# Fitting a minibinder to a glutathione S-transferase

The surface we are looking at belongs to a glutathione S-transferase from the NPAAA clade. It is mostly helical, with greasy side chains bordered by loops and polar groups. A 92-residue minibinder covers it, mainly with its second and third helices. Every structure and binding effect here is computed, not measured.

The target sequence: MEFFLYDGERQERAIKESLETLRVIENQSGLSEKMFISGNTIGLADIALGWVAHILPVMEEIVGVKFITIDAFPNLHSWMKNFLEIPAVKDNLPPHELLVEYYREKRKVFLAMAFHHHHHH

The starting binder: MSRDAKEIIKELIDILEEEAEELERRSDRDDEVDTEILIIELHLKMLEDMLIDIESDDDDESEEEKWVVEYFARYFQDVEDLYRRRERRRRR

Predicted complex (target, then binder):
């Protein structure tokens, strides 16, 4: 999330940290052998990761970066597809355009506030 | 029409905290269990940040925020209902 709220050097650090976290999930969650983190059906860990399936792509679009590709994260990419096909998920996702407008505005406000706060590195 | 998104988010936080504590107490923790804990803690941080935004009066331009938060709360509640099992969660 921090890659979305910052720019410049702090954003670059947040991108690196986000990639490292996604790499741990990709390699250590067992998704290479399971459809979902919890096995053949979703559990609380899958629900908790749901933001990667539906929020992260919105943030990537707004910032202009791409984390989850089939080449870099094949297991997460497959998981995202399977998760979004679950009826309870698919039927209750907020409209994409609403999410883009919401997060675009939230980022603008946060960046304006961040110029007021000095951040050391 | 819509229920209090704040209450739904707080309930989900409680459920996830209980799950994380249970996983942390397991004597047979491996990489997969540790990764589940990581995923839950990342989501808890996101939910706590969202709860702070909801409770902040400084978000006076938050009508769109309220709509999006209500969508997320409904989404979380419906997905949680898919997994509302009695094994780890106590109904009140």
């Amino acid at each position: 999330m921090e890659f979305f709220l910052y720019d410049g050097e702090r954003q670059e650090r947040a991108i690196k940290e986000s990639l490292e976290t996604l790499r741990v999930i990709e390699n250590q969650s067992g998704l290479s052998e399971k459809m979902f983190i919890s096995g053949n059906t979703i559990g609380l860990a899958d629900i908790a990761l749901g933001w990667v399936a539906h929020i992260l792509p919105v943030m990537e679009e707004i910032v202009g970066v791409k984390f989850i590709t089939i080449d870099a994260f094949p297991n997460l990419h497959s998981w995202m597809k399977n998760f979004l096909e679950i009826p309870a998920v698919k039927d209750n996702l907020p409209p994409h355009e609403l999410l883009v407008e919401y997060y675009r505005e939230k980022r603008k406000v946060f960046l304006a506030m961040a110029f007021h706060h000095h951040h050391h590195h | 029409m819509s229920r209090d998104a704040k209450e739904i988010i707080k309930e989900l936080i409680d459920i996830l905290e209980e799950e994380a504590e249970e996983l942390e107490r397991r004597s047979d923790r491996d990489d997969e269990v540790d990764t589940e804990i990581l995923i839950i803690e990342l989501h808890l941080k996101m939910l706590e940040d969202m709860l702070i935004d909801i409770e902040s009066d400084d978000d006076d331009e938050s009508e769109e925020e309220k709509w999006v938060v209500e969508y997320f709360a409904r989404y979380f509640q419906d997905v949680e209902d898919l997994y509302r099992r009695r094994e780890r969660r106590r109904r009140r």

Substitutions are always in the binder. Each mutant is made from the running best and compared with it, and since its substitutions arrive together, explanations are inferences.

## 1. E32Q, L38F, Y83H

Predicted binding is greatly reduced, and the mutant has no reliable placement. In the starting binder, E32 forms a salt bridge with target K34, L38 rests on target V24, and Y83 lies against target G43 and I47. Glutamine removes the bridging charge, while the other substitutions reshape the packing. Any could be responsible.

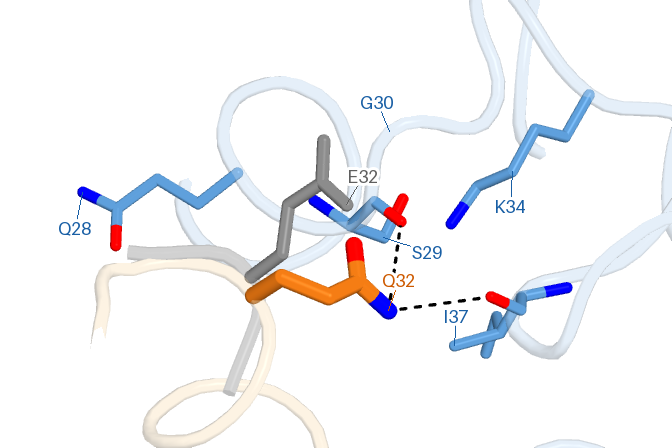
E32Q near target Q28, S29, G30, K34 and I37, with the old side chain gray, the new one orange and target residues blue. Each close-up shows one of several predicted models, with close polar atoms joined by dashes; only those that persist from model to model count as bonds in the text.

## 2. E32N, Y75N, E80K

This is a far poorer predicted binder, again without a dependable pose. Besides giving up the charge at 32, it loses Y75, which hydrogen-bonds to target H54 and nestles against V89, N92 and L93. Asparagine is probably too small to fill that space. Binder E80 has no lasting contact to lose.

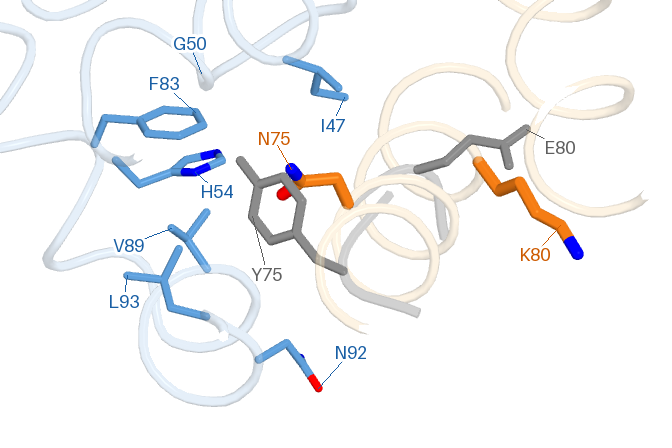
Y75N and E80K, laid onto the earlier pose, with target I47, H54, V89, N92 and L93.

## 3. L16Q, E32D, L82F

Computed binding goes down sharply, and the complex is uncertain. Aspartate keeps the charge at 32 but may not reach target K34 as well. Meanwhile, L16Q puts a polar group by target L44 and A48, and L82F adds bulk beside target I42.

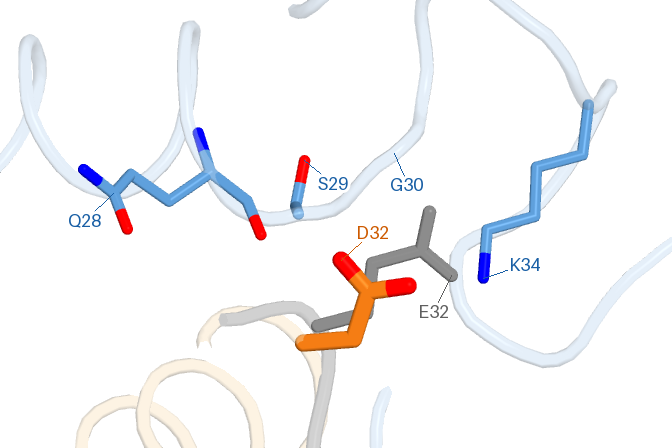
E32D beside target Q28, S29, G30 and K34.

## 4. I39V, H43V, Y71F

Predicted affinity decreases steeply, and the binder shifts. On helix 2, I39 reaches target I25, A48 and L49, whereas the shorter valine keeps only L49. Binder V43 still meets target A48. On helix 3, the ring at 71 leaves target P94, P95 and L98 for I55 and Y103. Fresh contacts in this pose apparently fail to replace the old ones.

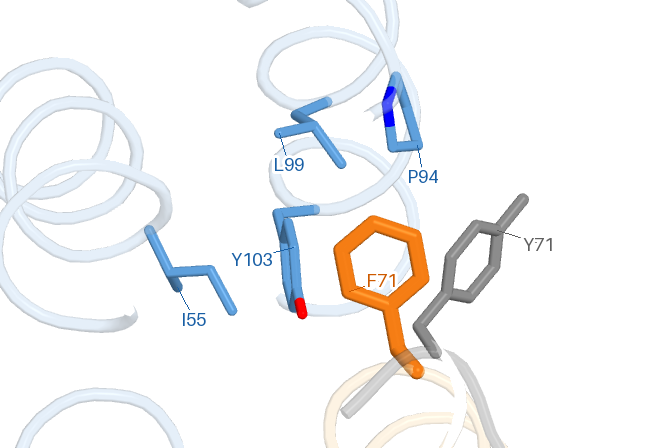
Y71F, with the old binder laid onto the new pose, among target I55, P94, L99 and Y103.

## 5. E64P, E65L, D78K

Predicted affinity increases greatly, and this mutant becomes the running best. Where E64 only grazes target Y102, proline packs against both Y102 and E101, and L65 offers that tyrosine a nonpolar neighbour. Removing acids near target E101 may also ease repulsion. Binder K78 stays against target N92, though without the aspartate's hydrogen bond. Elsewhere, binder D53 gains a hydrogen bond to target Y102.

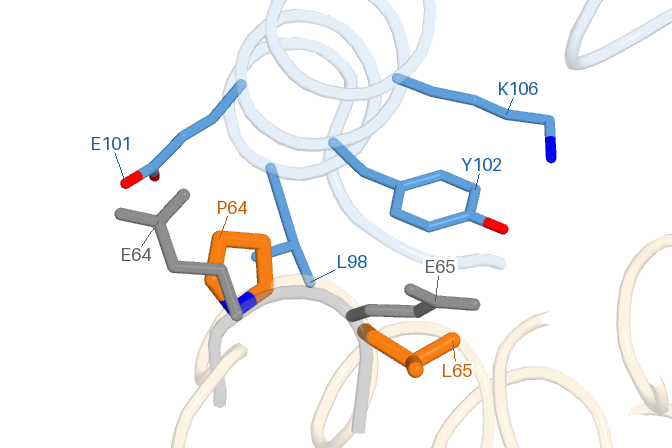
E64P and E65L near target L98, E101, Y102 and K106.

## 6. W67R, V68A, V79A

Predicted binding is reduced. Binder V68 sits among target L98, L99 and Y102, while alanine merely brushes L98. Likewise, V79A keeps target I47 but lets go of A88 and V89. Arginine at 67 still touches target L98. Trimming the valines probably leaves hydrophobic surface poorly covered.

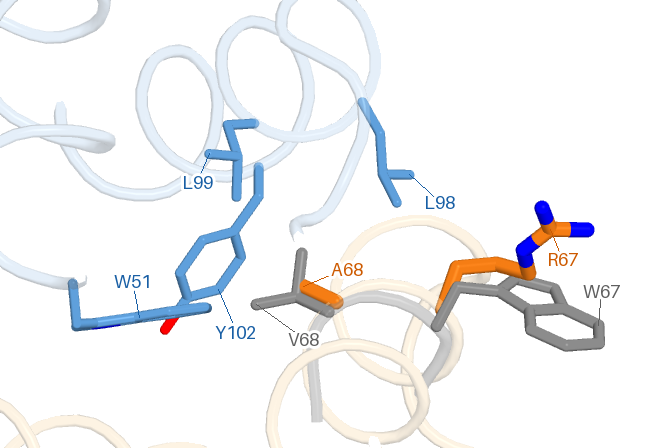
V68A and W67R with target W51, L98, L99 and Y102.

## 7. D49Y, V79W, R86N

Computed binding goes down a long way, with no trustworthy pose. Tryptophan may be too large for the niche that V79 occupies between target I47, A88 and V89. But R86N also replaces a hydrogen-bond partner of target T41, and D49Y removes an acid at the fringe of target K106.

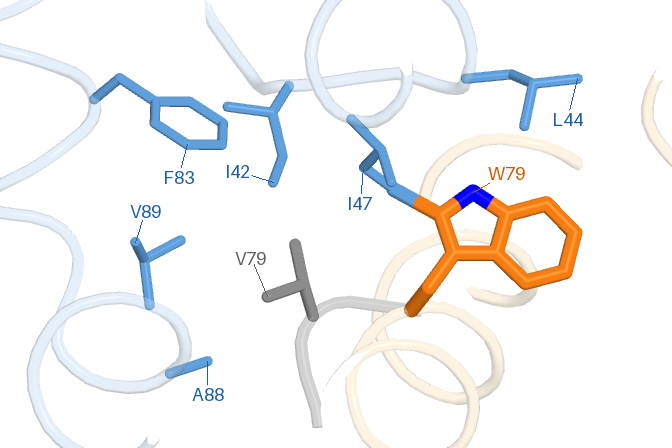
V79W among target I42, L44, I47, F83, A88 and V89.

## 8. L42Y, Y71F, R74K

The mutant is a poorer predicted binder. Phenylalanine at 71 keeps target P94 and P95 but loses L98. Binder R74 hydrogen-bonds to target N92, which lysine, with its smaller charged tip, scarcely reaches. Tyrosine at 42 presses more closely on target T21 than leucine does, but binder L38 loses that same threonine.

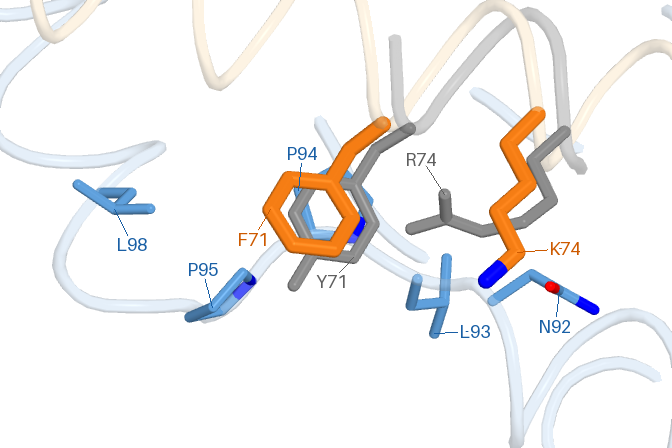
Y71F and R74K beside target N92, L93, P94, P95 and L98.

## 9. E32P, E36W, L38A

Predicted affinity decreases markedly. Proline at 32 touches target Q28 but forfeits the backbone hydrogen bond to it and the salt bridge to K34. Alanine at 38 falls short of target T21 and V24. Tryptophan at 36 adds target L49 to I37 and A45, seemingly too little to compensate.

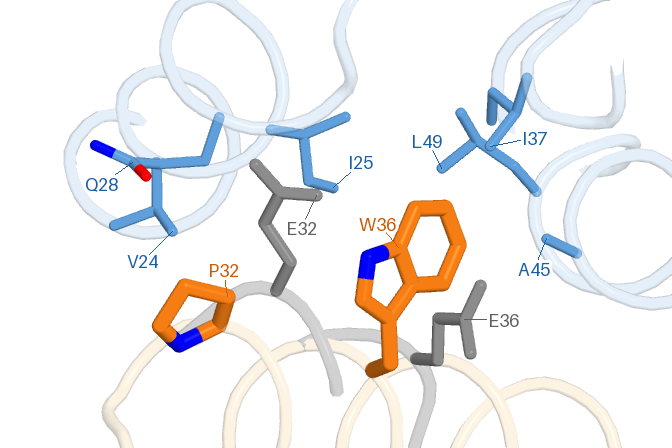
E36W and E32P, with the old binder laid onto the new pose, near target I25, Q28, I37, A45 and L49.

## 10. E32F, Y75L, Y83F

Computed binding goes down. In the running best, Y75 hydrogen-bonds to the backbone of target I47 and packs among I47, W51, F83, V89, N92 and L93. Leucine retains only V89. Binder F32 finds target I37 but cannot pair with K34, and binder F83 loses target I42. Polar anchors give way to purely greasy groups, a likely cost.

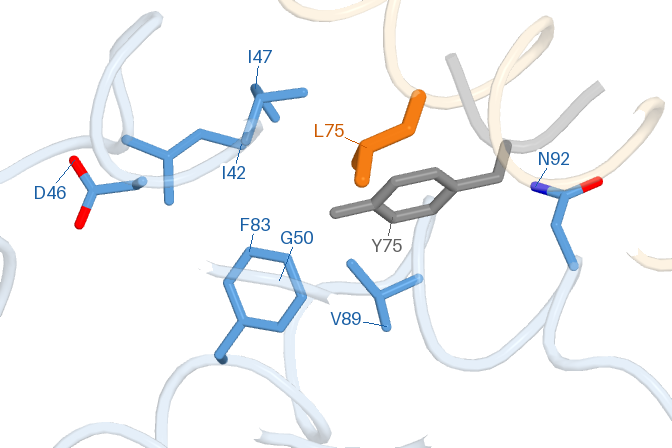
Y75L among target I47, G50, F83, V89 and N92.

## 11. E36F, L42Y, D53N

Here we get a much poorer predicted binder, with no convincing placement. Binder D53 forms a salt bridge with target K106 and a hydrogen bond with Y102, and neutral asparagine cannot keep the charge pairing. The new rings, at 36 by target I37 and A45 and at 42 by target T21, might also crowd helix 2.

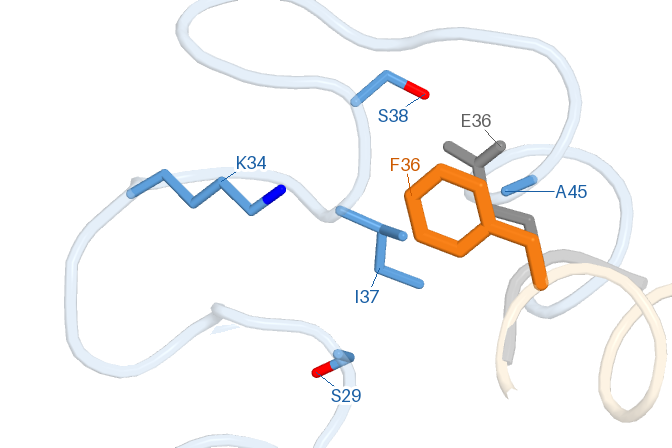
E36F near target S29, K34, I37, S38 and A45.

## 12. E19M, Y71F, Y75F

Predicted binding is strongly reduced. Without its hydroxyl, the ring at 75 cannot hydrogen-bond to target I47, and it keeps only target F83 and V89. Binder F71 trades target L98 for L93, while M19 stays on target L44. The tyrosine hydroxyls may help seat helix 3.

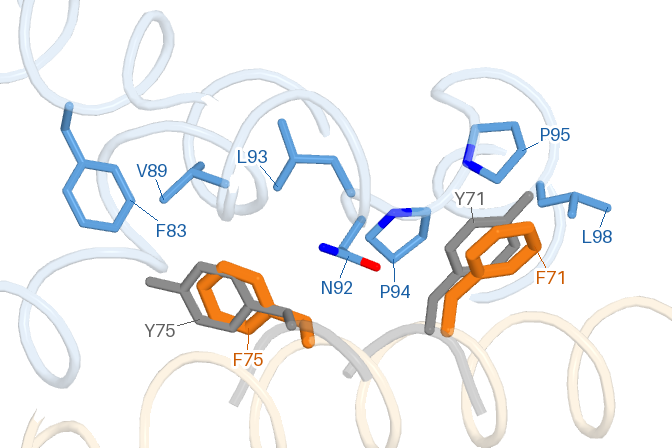
Y75F and Y71F with target F83, V89, N92, L93, P94, P95 and L98.

## 13. H43W, F72L, E80V

Predicted binding is improved, so the running best now carries these substitutions too. Binder H43 touches target A48 and W51, and the broader tryptophan extends to I47 and V52, a plausible gain on this hydrophobic helix. Binder L72 stays on target W51, and position 80 remains marginal. Hydrogen bonds to target Q28 disappear, while binder S62 gains one to target E105.

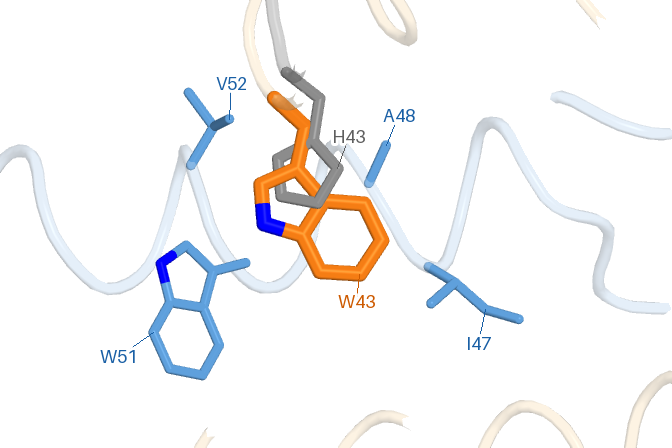
H43W against target I47, A48, W51 and V52.

## 14. I39M, S62N, Y83L

Predicted affinity decreases substantially. Methionine at 39 keeps most of isoleucine's partners but misses target A48, and asparagine at 62 drops the hydrogen bond to target E105. Binder L83 preserves the tyrosine's contacts, while binder W43 loses target W51. These modest changes do not fully explain so large a fall.

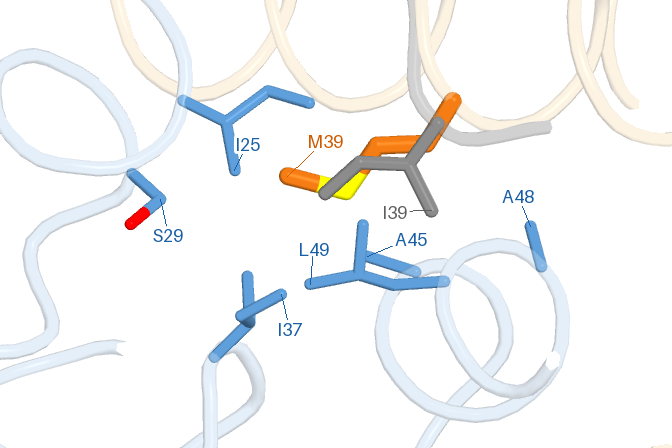
I39M among target I25, S29, I37, A45, A48 and L49.

## 15. D31N, W43F, V68A

Computed binding goes down heavily. Phenylalanine at 43 holds target A48 and W51 but gives up I47 and V52, and alanine at 68 loses target L99. Binder N31 remains on target Q28. Thinner packing on both helices is a likely cause.

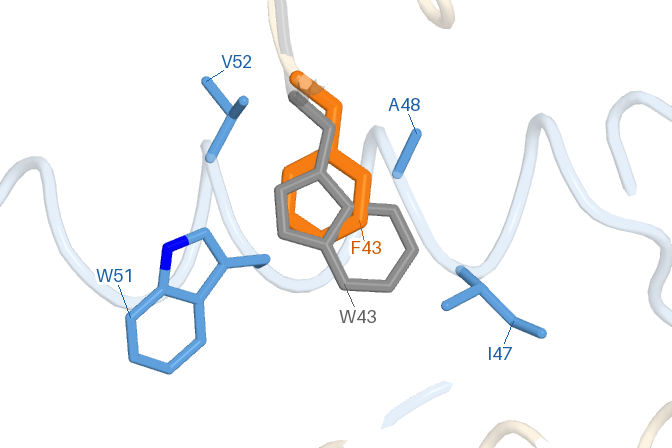
W43F beside target I47, A48, W51 and V52.

## 16. W43F, A73I, L82D

This mutant is a far poorer predicted binder, and its position is unresolved. The ring at 43 shrinks again, and L82D puts a charge where leucine skims the nonpolar target residues I42, I86 and A88. Binder A73 makes no regular contact, so the interface says little about that substitution.

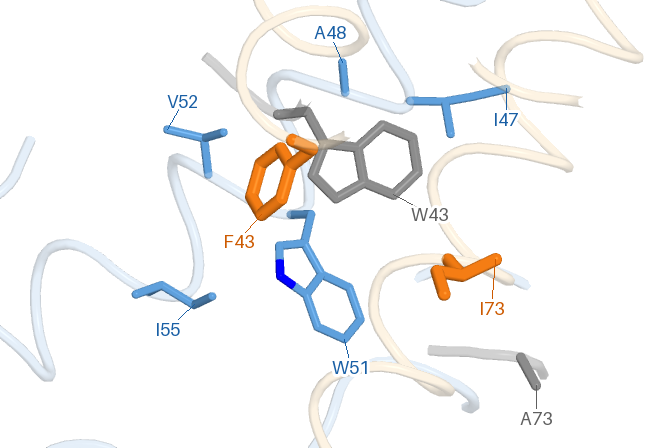
W43F and A73I, laid onto the earlier pose, with target I47, A48, W51, V52 and I55.

## What this target wants

The best design overall is mutant 13, carrying H43W, E64P, E65L, F72L, D78K and E80V. It has a confidently modelled interface and is a far better predicted binder than the start.

Its sequence: MSRDAKEIIKELIDILEEEAEELERRSDRDDEVDTEILIIELWLKMLEDMLIDIESDDDDESEPLKWVVEYLARYFQKVVDLYRRRERRRRR

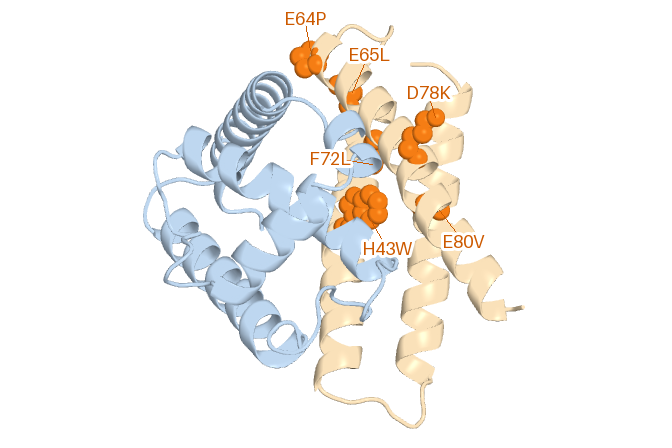
The final complex, with the target pale blue, the binder pale orange and side chains that differ from the start as orange spheres.

No substitution is tested alone, so these preferences are patterns. On binder helix 2, the predictions favor isoleucine at 39 against target I25, A48 and L49, and a broad tryptophan at 43 across target I47, A48, W51 and V52. Acids at binder 32 and 53 flank this core, pairing with target K34 and K106.

On helix 3, they favor proline and leucine at 64 and 65 against target Y102, with valines at 68 and 79 filling hydrophobic niches. Binder Y71 covers target P94 and P95, binder Y75 combines packing with a hydrogen bond to the target backbone, and binder Y83 lies over target G43, L44 and I47.

The changes to avoid, by these predictions, are replacing binder E32, stripping the hydroxyls from Y71 and Y75, shrinking W43, V68 or V79, and adding large rings at 36, 42 or 79. The modelled surface favors hydrophobic side chains sized to each site, with their polar anchors kept in place.